The target is a retroviral-like aspartic protease family protein from the PVC group of bacteria, and the sequence shown may be one domain of it. Aspartic proteases cut protein chains using aspartate side chains in their active site.

Target sequence: MVRMVAEMGEIRVDVTLSNAVDEGIARRGGMSMEEVRQDTVEAIVDTGAVRSCIPAALAQKLGLEVTERMSVELADGNSQVVGLTEPIRFQLLDRSTTEQAWVLGNEVLIGQTVLETTDLLADCGNQRLIPNPEHPDGPVLKVKSVIGGL

The binder is a minibinder of 87 residues.

Starting sequence of the binder: MKFKKNFKSKADKIIYEVVMDLFEDIIELGISWPKSIKRMLKGMIKAMKKKMKEYNISEKDVIDFLERNPEIYDIIIDLAKIALGLR

Predicted complex (target, then binder):
Amino acid sequence: MVRMVAEMGEIRVDVTLSNAVDEGIARRGGMSMEEVRQDTVEAIVDTGAVRSCIPAALAQKLGLEVTERMSVELADGNSQVVGLTEPIRFQLLDRSTTEQAWVLGNEVLIGQTVLETTDLLADCGNQRLIPNPEHPDGPVLKVKSVIGGL
Amino acid sequence: MKFKKNFKSKADKIIYEVVMDLFEDIIELGISWPKSIKRMLKGMIKAMKKKMKEYNISEKDVIDFLERNPEIYDIIIDLAKIALGLR
């Protein structure tokens, strides 16, 4: 029913989201790995978004502090005040990156920066993320010069 | 930031590494939230206590290390002030 409409060009992927502060503490022996707050959920890939988004309930479950709140305009013309989380480790397709996310919406949205940092490509024709085929041995990050490509 | 030079002992090296792990995490993650700094400091203290037990490092060893490394001590104090909401 609604599922079929959601699959028309929509890419969904399982992502594990972890509190990056918890992970750092645990990695150094300051807490157990079982105490690291994390959750695995189905996310939607949103190539129209620069920064990823997570629901408020998930931010709370992961124990993420939220920074300064900002007004954003939704597609229906209404405004919503949103915050920016502490760093979250996004783990998907055996790759990971650590970033802040907007607290917004009812589902996890994976934005452009996560895809770029993990070197994953959206294959909209097959409704999936794939590893960048130009980099068969793992992620390659290109450093772009901000001083005009000298 | 690099502070290490002339480690007086193996104890100093271990203490230094535990403290530098904290500083590196704060810098790399860009952490400034008081509650998170507080949790990270508590985590460092727990990690230090584990290393002290494992390698027979005394509280005096840690105090002496901080006295010889006032720049490191000052950063820890600054982080503690942030954690408590002080300026």

All the structures and effects described here are what a prediction model expects, not measurements, and real binding may differ.

The starting design sits against a target surface made of one helical stretch (Ala20 to Arg28), the glycine-rich loop after it (Gly29 to Arg37), and a patch around Glu65, Glu86 and Pro87. Two binder helices and the loop between them make the contacts. On the first helix, binder Asp21 and Asp25 face the target's arginines, and Leu29 lies against Ala20, Val21 and Pro87. In the loop, Ile31 meets Val21 and Pro87, while Trp33 covers Glu65, Thr67 and Glu86. On the second helix, Lys35 rests on Glu65, Ser36 hydrogen-bonds to Glu86, Arg39 forms a salt bridge with Asp22, Met40 sits on Val21 and Ile25, Lys46 touches Gly30, and Lys50 hydrogen-bonds to the backbone of Gly29. Each design below is compared with the parent, meaning the best design so far.

Q: The first substitution is serine in place of Asp21, on the binder's first helix. The aspartate lies against target Arg28 and forms a salt bridge with it. What does losing that charge do?

A: The substitution is predicted to be tolerated: the design ranks about level with the parent, which stays as it was. Ser21 still rests against Arg28, but the salt bridge is gone. Binder Asp25 also pairs with Arg28, which may be why the loss costs so little.

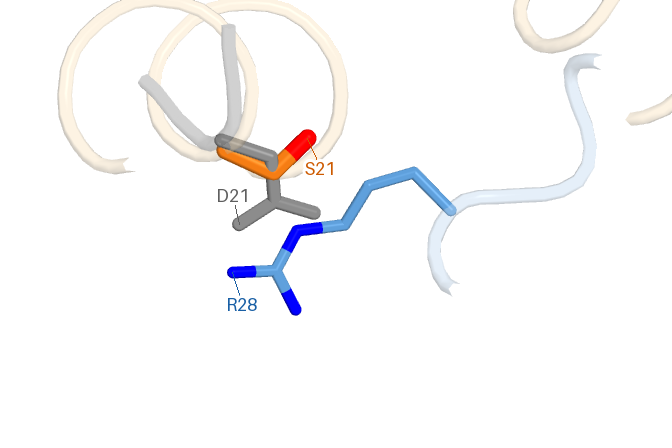
Close-up of serine in place of Asp21, with the old side chain in gray, the new one in orange and target Arg28 in blue. Dashes in these pictures mark polar contacts in a single prediction; the description keeps to bonds found in a majority of the models.

Q: Next comes aspartate in place of Trp33, in the loop between the helices. The tryptophan spreads over target Glu65, Thr67 and Glu86. How does a small, negatively charged residue fare there?

A: This design ranks better and becomes the new parent. Asp33 keeps contact with Glu65 but brings its negative charge near both Glu65 and Glu86, which should be unfavorable. Elsewhere, binder Ile31 gains contact with Glu86, and binder Arg39 loses its contact with Ile25. These contacts don't explain the gain.

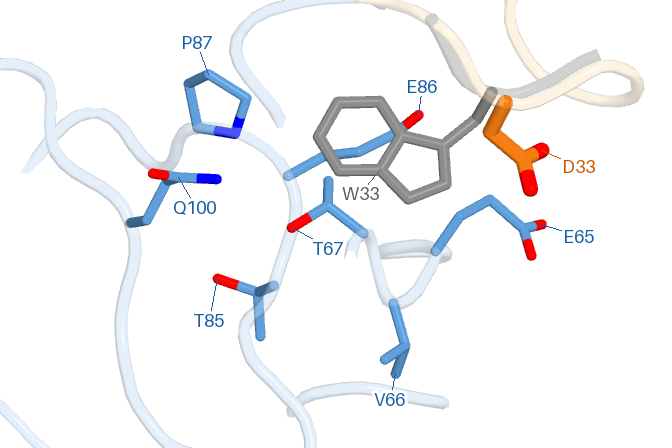
Close-up of aspartate in place of Trp33, with target residues including Glu65, Thr67 and Glu86.

Q: Now isoleucine replaces Arg39, on the second helix. The arginine forms a salt bridge with target Asp22, though it also sits near the like charge of target Arg37. Can a greasy side chain stand in for it?

A: The substitution is predicted to be severely damaging, and the parent is kept. The model no longer places the binder with any certainty, so there are no new contacts to read. A likely reason is that isoleucine has no charge with which to answer Asp22.

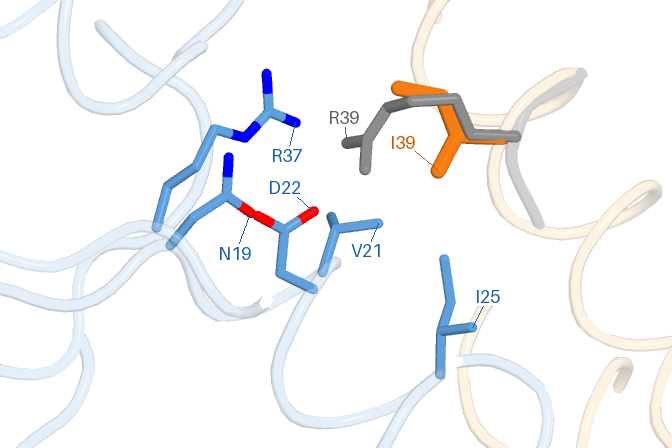
Close-up of isoleucine in place of Arg39, laid onto the parent's pose, with target residues including Asp22, Ile25 and Arg37.

Q: Lysine then takes the place of Leu29, near the end of the first helix. The leucine nestles against target Ala20, Val21 and Pro87. What happens when a charge goes there?

A: By the model, this design is far less likely to bind, and the parent stands. No dependable placement emerges for the variant. The probable cause is polarity: a charged lysine is poorly suited to a spot lined by three nonpolar residues.

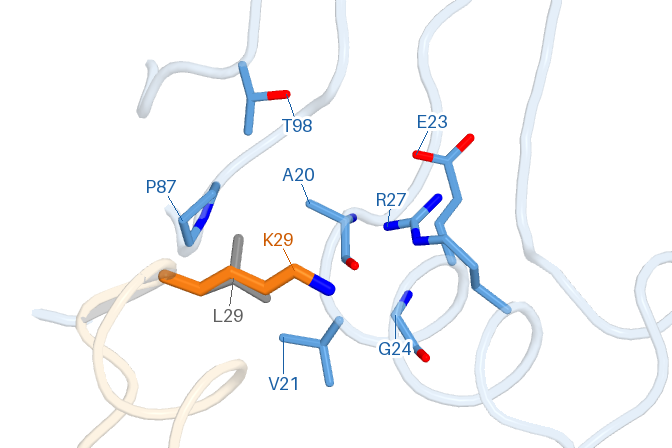
Close-up of lysine in place of Leu29, laid onto the parent's pose, with target residues including Ala20, Val21 and Pro87.

Q: Glutamate replaces Asp25, on the first helix. The aspartate rests against target Arg28 and forms a salt bridge with it. The charge stays the same and the side chain grows slightly longer. Does that matter?

A: It is expected to hurt badly, and the parent is unchanged. The model can't settle on how the variant sits. Since the charge is the same, the extra length is the likeliest problem, although no contacts are available to confirm it.

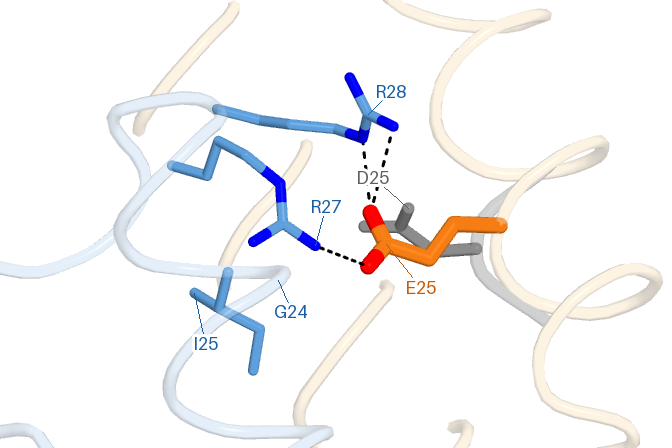
Close-up of glutamate in place of Asp25, with target residues including Arg27 and Arg28.

Q: Glutamate also goes in place of Lys50, on the second helix. The lysine hydrogen-bonds to the backbone of target Gly29. What does the swap do?

A: The design ranks far worse than the parent, which is retained. Glu50 is left with only marginal contact with Gly29, and the hydrogen bond is missing. Losing that bond probably contributes to the fall.

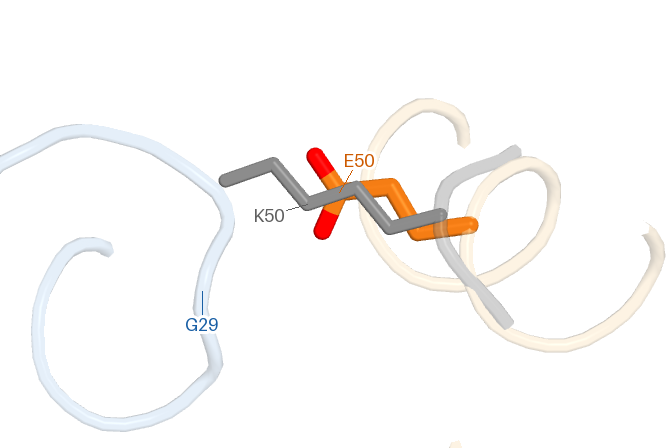
Close-up of glutamate in place of Lys50, with target Gly29.

Q: Two substitutions on the first helix come together: asparagine in place of Asp25 and isoleucine in place of Leu29. Asp25 holds target Arg28 through a salt bridge, and Leu29 lies against target Ala20, Val21 and Pro87. How does the pair do?

A: Together they are predicted to diminish binding sharply, and neither is carried forward. The variant has no reliable placement. Asparagine lacks the charge to pair with Arg28, which may be part of the trouble, but this design can't say how the blame divides between the two.

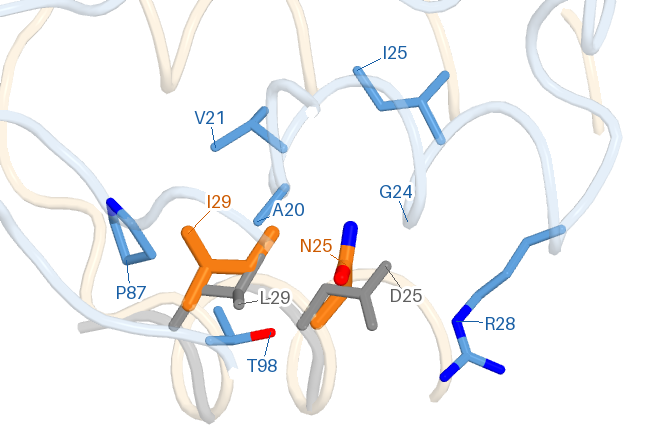
Close-up of asparagine in place of Asp25 and isoleucine in place of Leu29, laid onto the parent's pose, with target residues including Val21, Arg28 and Pro87.

Q: Valine alone now replaces Leu29, whose neighbors on the target are Ala20, Val21 and Pro87. The side chain stays nonpolar but becomes smaller. Is that close enough?

A: Not by the model's reckoning: the design ranks far worse, and the parent holds. Again the binder's position is left unsettled. Valine may simply be too small to fill the space that leucine fills.

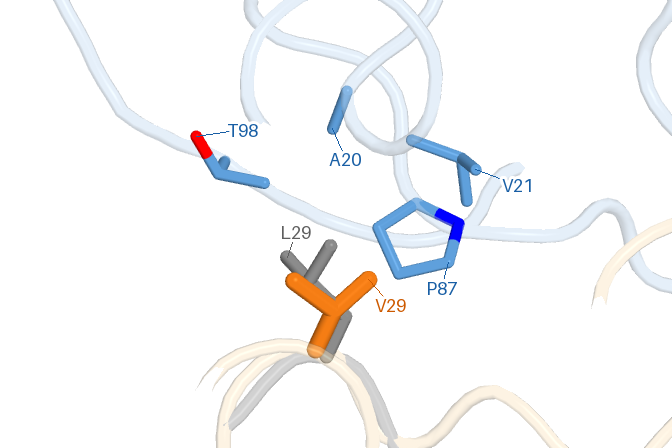
Close-up of valine in place of Leu29, laid onto the parent's pose, with target residues including Ala20, Val21 and Pro87.

Q: Arginine takes the place of Ser36, on the second helix. The serine hydrogen-bonds to target Glu86. Would a positive charge facing that glutamate be an improvement?

A: The substitution is expected to do great harm, so the parent remains. The model finds no trustworthy arrangement for it. Opposite charges ought to attract here, so the bulk of arginine is the more plausible culprit.

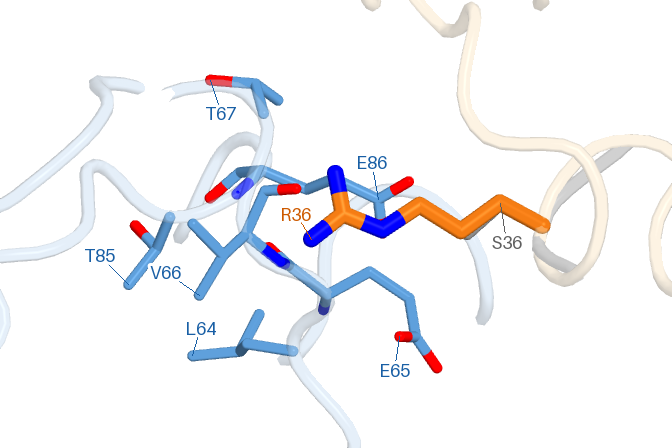
Close-up of arginine in place of Ser36, laid onto the parent's pose, with target residues including Glu65 and Glu86.

Q: Two neighbors on the second helix change at once: asparagine in place of Lys46 and asparagine in place of Ala47. Lys46 rests against target Gly30, while Ala47 only grazes target Arg28, Gly29 and Gly30. What do two asparagines do?

A: The pair is predicted to boost binding, and both substitutions carry forward in a new parent. Asn46 keeps its contact with Gly30 and adds a hydrogen bond to that residue's backbone, and Asn47 hydrogen-bonds to the backbone of Arg28. Binder Arg39 also comes to rest against target Arg37. The new hydrogen bonds probably help, but the two asparagines are not tested separately.

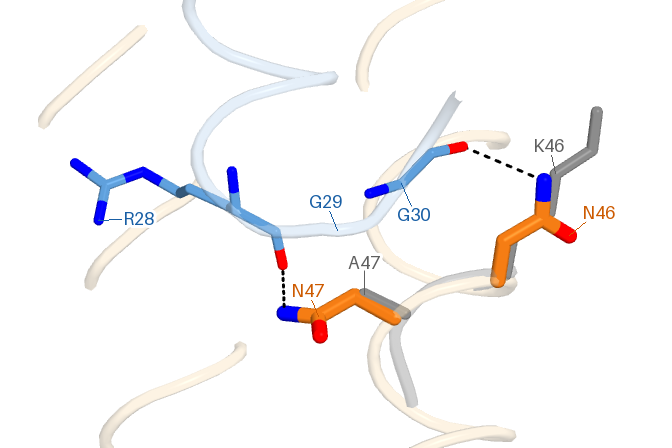
Close-up of asparagine in place of Lys46 and asparagine in place of Ala47, with target Arg28, Gly29 and Gly30.

Q: The next design combines glycine in place of Asp33, in the loop, with asparagine in place of Ser36, on the second helix. Asp33 touches target Glu65 and sits near the like charge of Glu86, and Ser36 hydrogen-bonds to Glu86. What is the combined effect?

A: The combination ranks far worse, and the parent is kept. Gly33 has no lasting contact with the target. Asn36 keeps the hydrogen bond to Glu86 and also reaches Val21, so its contacts look sound. The loss of the side chain at position 33 may matter more, but the two effects can't be separated here.

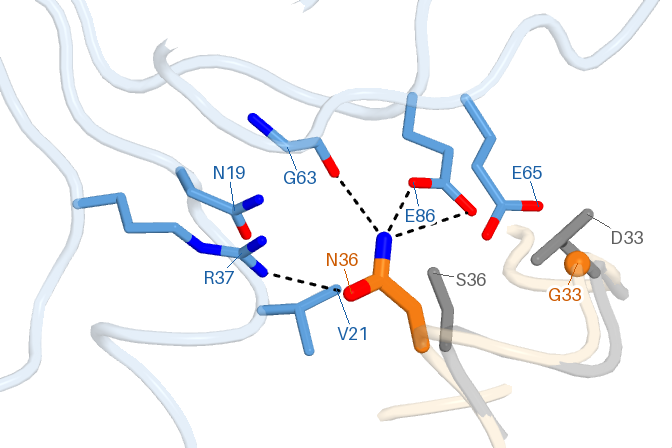
Close-up of glycine in place of Asp33 and asparagine in place of Ser36, with target residues including Val21, Glu65 and Glu86.

Q: Glycine replaces Asn56, in a loop of the binder. The asparagine makes no lasting contact with the target. Does the swap register?

A: Hardly: the design ranks about the same, and the parent stays. Gly56 makes no lasting contact either, which fits the neutral result.

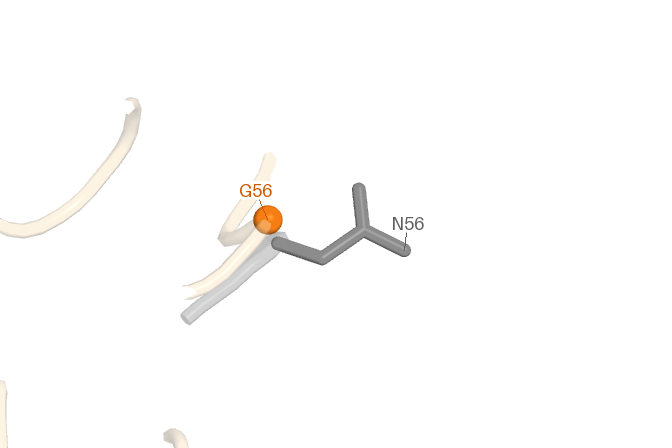
Close-up of glycine in place of Asn56, where no target residue is close enough to be drawn.

Q: Threonine goes in place of Ser32, in the loop between the helices. This serine, too, has no steady contact with the target. What changes?

A: Binding is predicted to be essentially unaffected, and the parent is unchanged. Thr32 also stays clear of the target, and it keeps the hydroxyl group while adding little bulk.

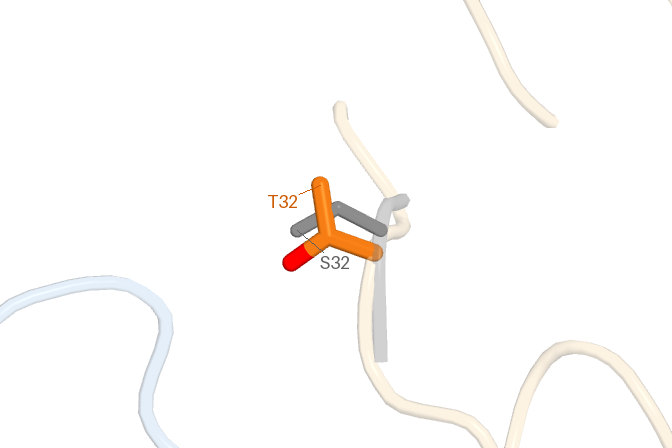
Close-up of threonine in place of Ser32, where no target residue is close enough to be drawn.

Q: Position 21 on the first helix comes up again, this time with glycine in place of Asp21. The aspartate still lies against target Arg28 and forms a salt bridge with it. What follows when the side chain is removed altogether?

A: The substitution is predicted to be advantageous, and it carries forward in a new parent. Gly21 has only slight contact with Arg28, but binder Glu24 now forms a salt bridge with that arginine. This replacement pairing may offset the lost one, though it doesn't fully account for a gain.

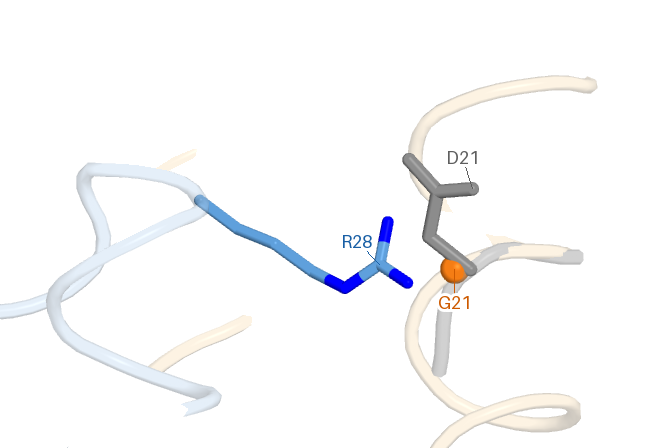
Close-up of glycine in place of Asp21, with target Arg28.

Q: Arginine replaces Asp25, the first-helix residue that rests against target Arg28 and forms a salt bridge with it. What does reversing the charge do?

A: It makes the design much less likely to bind, by the model, and the parent holds. The variant can't be placed with any assurance. Like charges repel, so an arginine facing target Arg28 is a probable cause.

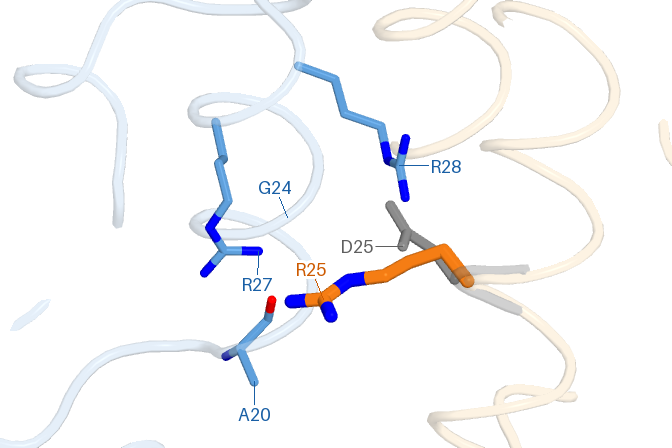
Close-up of arginine in place of Asp25, laid onto the parent's pose, with target residues including Arg27 and Arg28.

Q: Asparagine takes the place of Lys50, on the second helix, where the lysine hydrogen-bonds to the backbone of target Gly29. Can a shorter, uncharged side chain do the same job?

A: It appears so: the design ranks roughly equal to the parent, which keeps its lysine. Asn50 still hydrogen-bonds to the backbone of Gly29, which probably explains the tolerance. Binder Asp25 also gains a salt bridge with target Arg27, with no clear benefit.

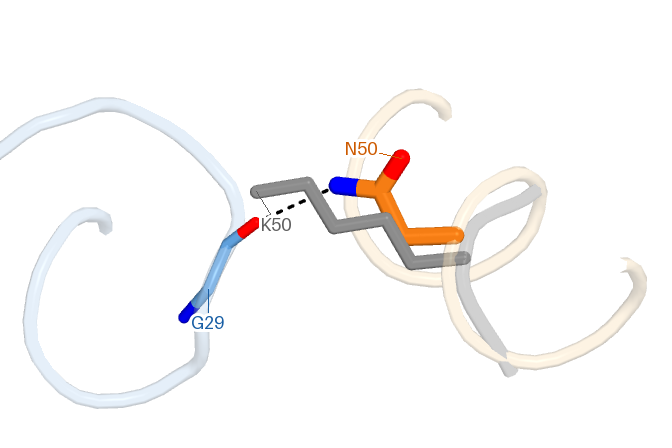
Close-up of asparagine in place of Lys50, with target Gly29.

Q: Phenylalanine in place of Leu29 is paired with asparagine in place of Asp33. Leu29 lies against target Ala20, Val21 and Pro87, and Asp33 touches target Glu65 with its like charge close to Glu65 and Glu86. Does the pair help?

A: The pair is expected to hurt, plainly though not drastically, and the parent remains. Phe29 touches the same three residues as leucine did, Asn33 still rests on Glu65 without the like charge, and binder Asp25 gains a salt bridge with target Arg27. On contacts alone this looks sound, so they don't explain the drop, and neither substitution can be singled out.

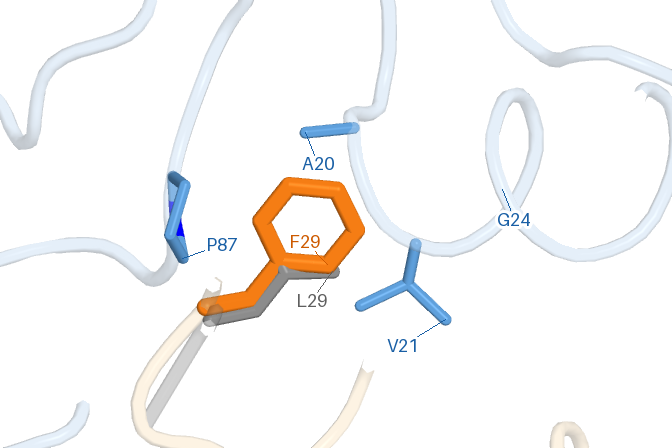
Close-up of phenylalanine in place of Leu29, with target residues including Ala20, Val21 and Pro87.

The best design overall is therefore the parent that carries glycine at position 21, aspartate at 33, and asparagine at both 46 and 47. It ranks far better than the starting design, and the model is confident of its interface.

Sequence of the best design: MKFKKNFKSKADKIIYEVVMGLFEDIIELGISDPKSIKRMLKGMINNMKKKMKEYNISEKDVIDFLERNPEIYDIIIDLAKIALGLR

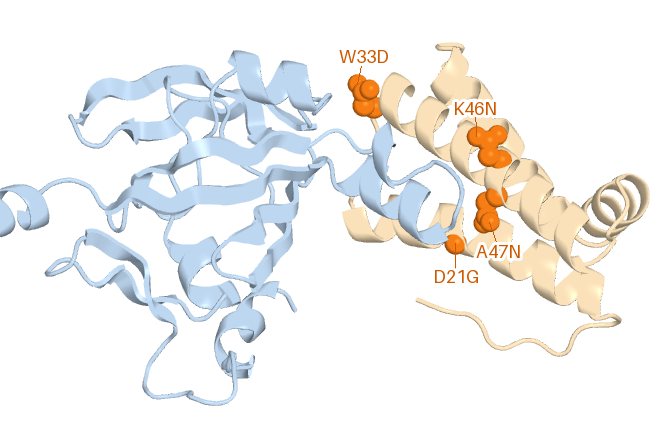
The whole complex, with the target in pale blue, the binder in pale orange, and the side chains that differ from the start shown as orange spheres.

What does this target want from a binder? The predictions favor a short acidic side chain at binder position 25, facing target Arg28: glutamate and arginine each fail there alone, and asparagine fails alongside a second change. At position 29 they favor leucine against Ala20, Val21 and Pro87. Valine and lysine fare far worse alone, while isoleucine and phenylalanine are seen only in losing pairs. Position 39 needs a positive charge for target Asp22, and isoleucine is no substitute. Position 36 suits a small polar residue near Glu86; arginine is to be avoided, and asparagine remains unresolved.

Along the target's Arg28 to Gly30 stretch, the predictions favor side chains that hydrogen-bond to the backbone: asparagines at 46 and 47, credited jointly, and lysine or asparagine at 50, but not glutamate. Position 21 can do without its charge, and glycine ranks best there. At position 33 aspartate is preferred to tryptophan, for reasons the contacts leave open, while glycine and asparagine there appear only in losing pairs. Positions 32 and 56, away from the target, matter little in the changes tried.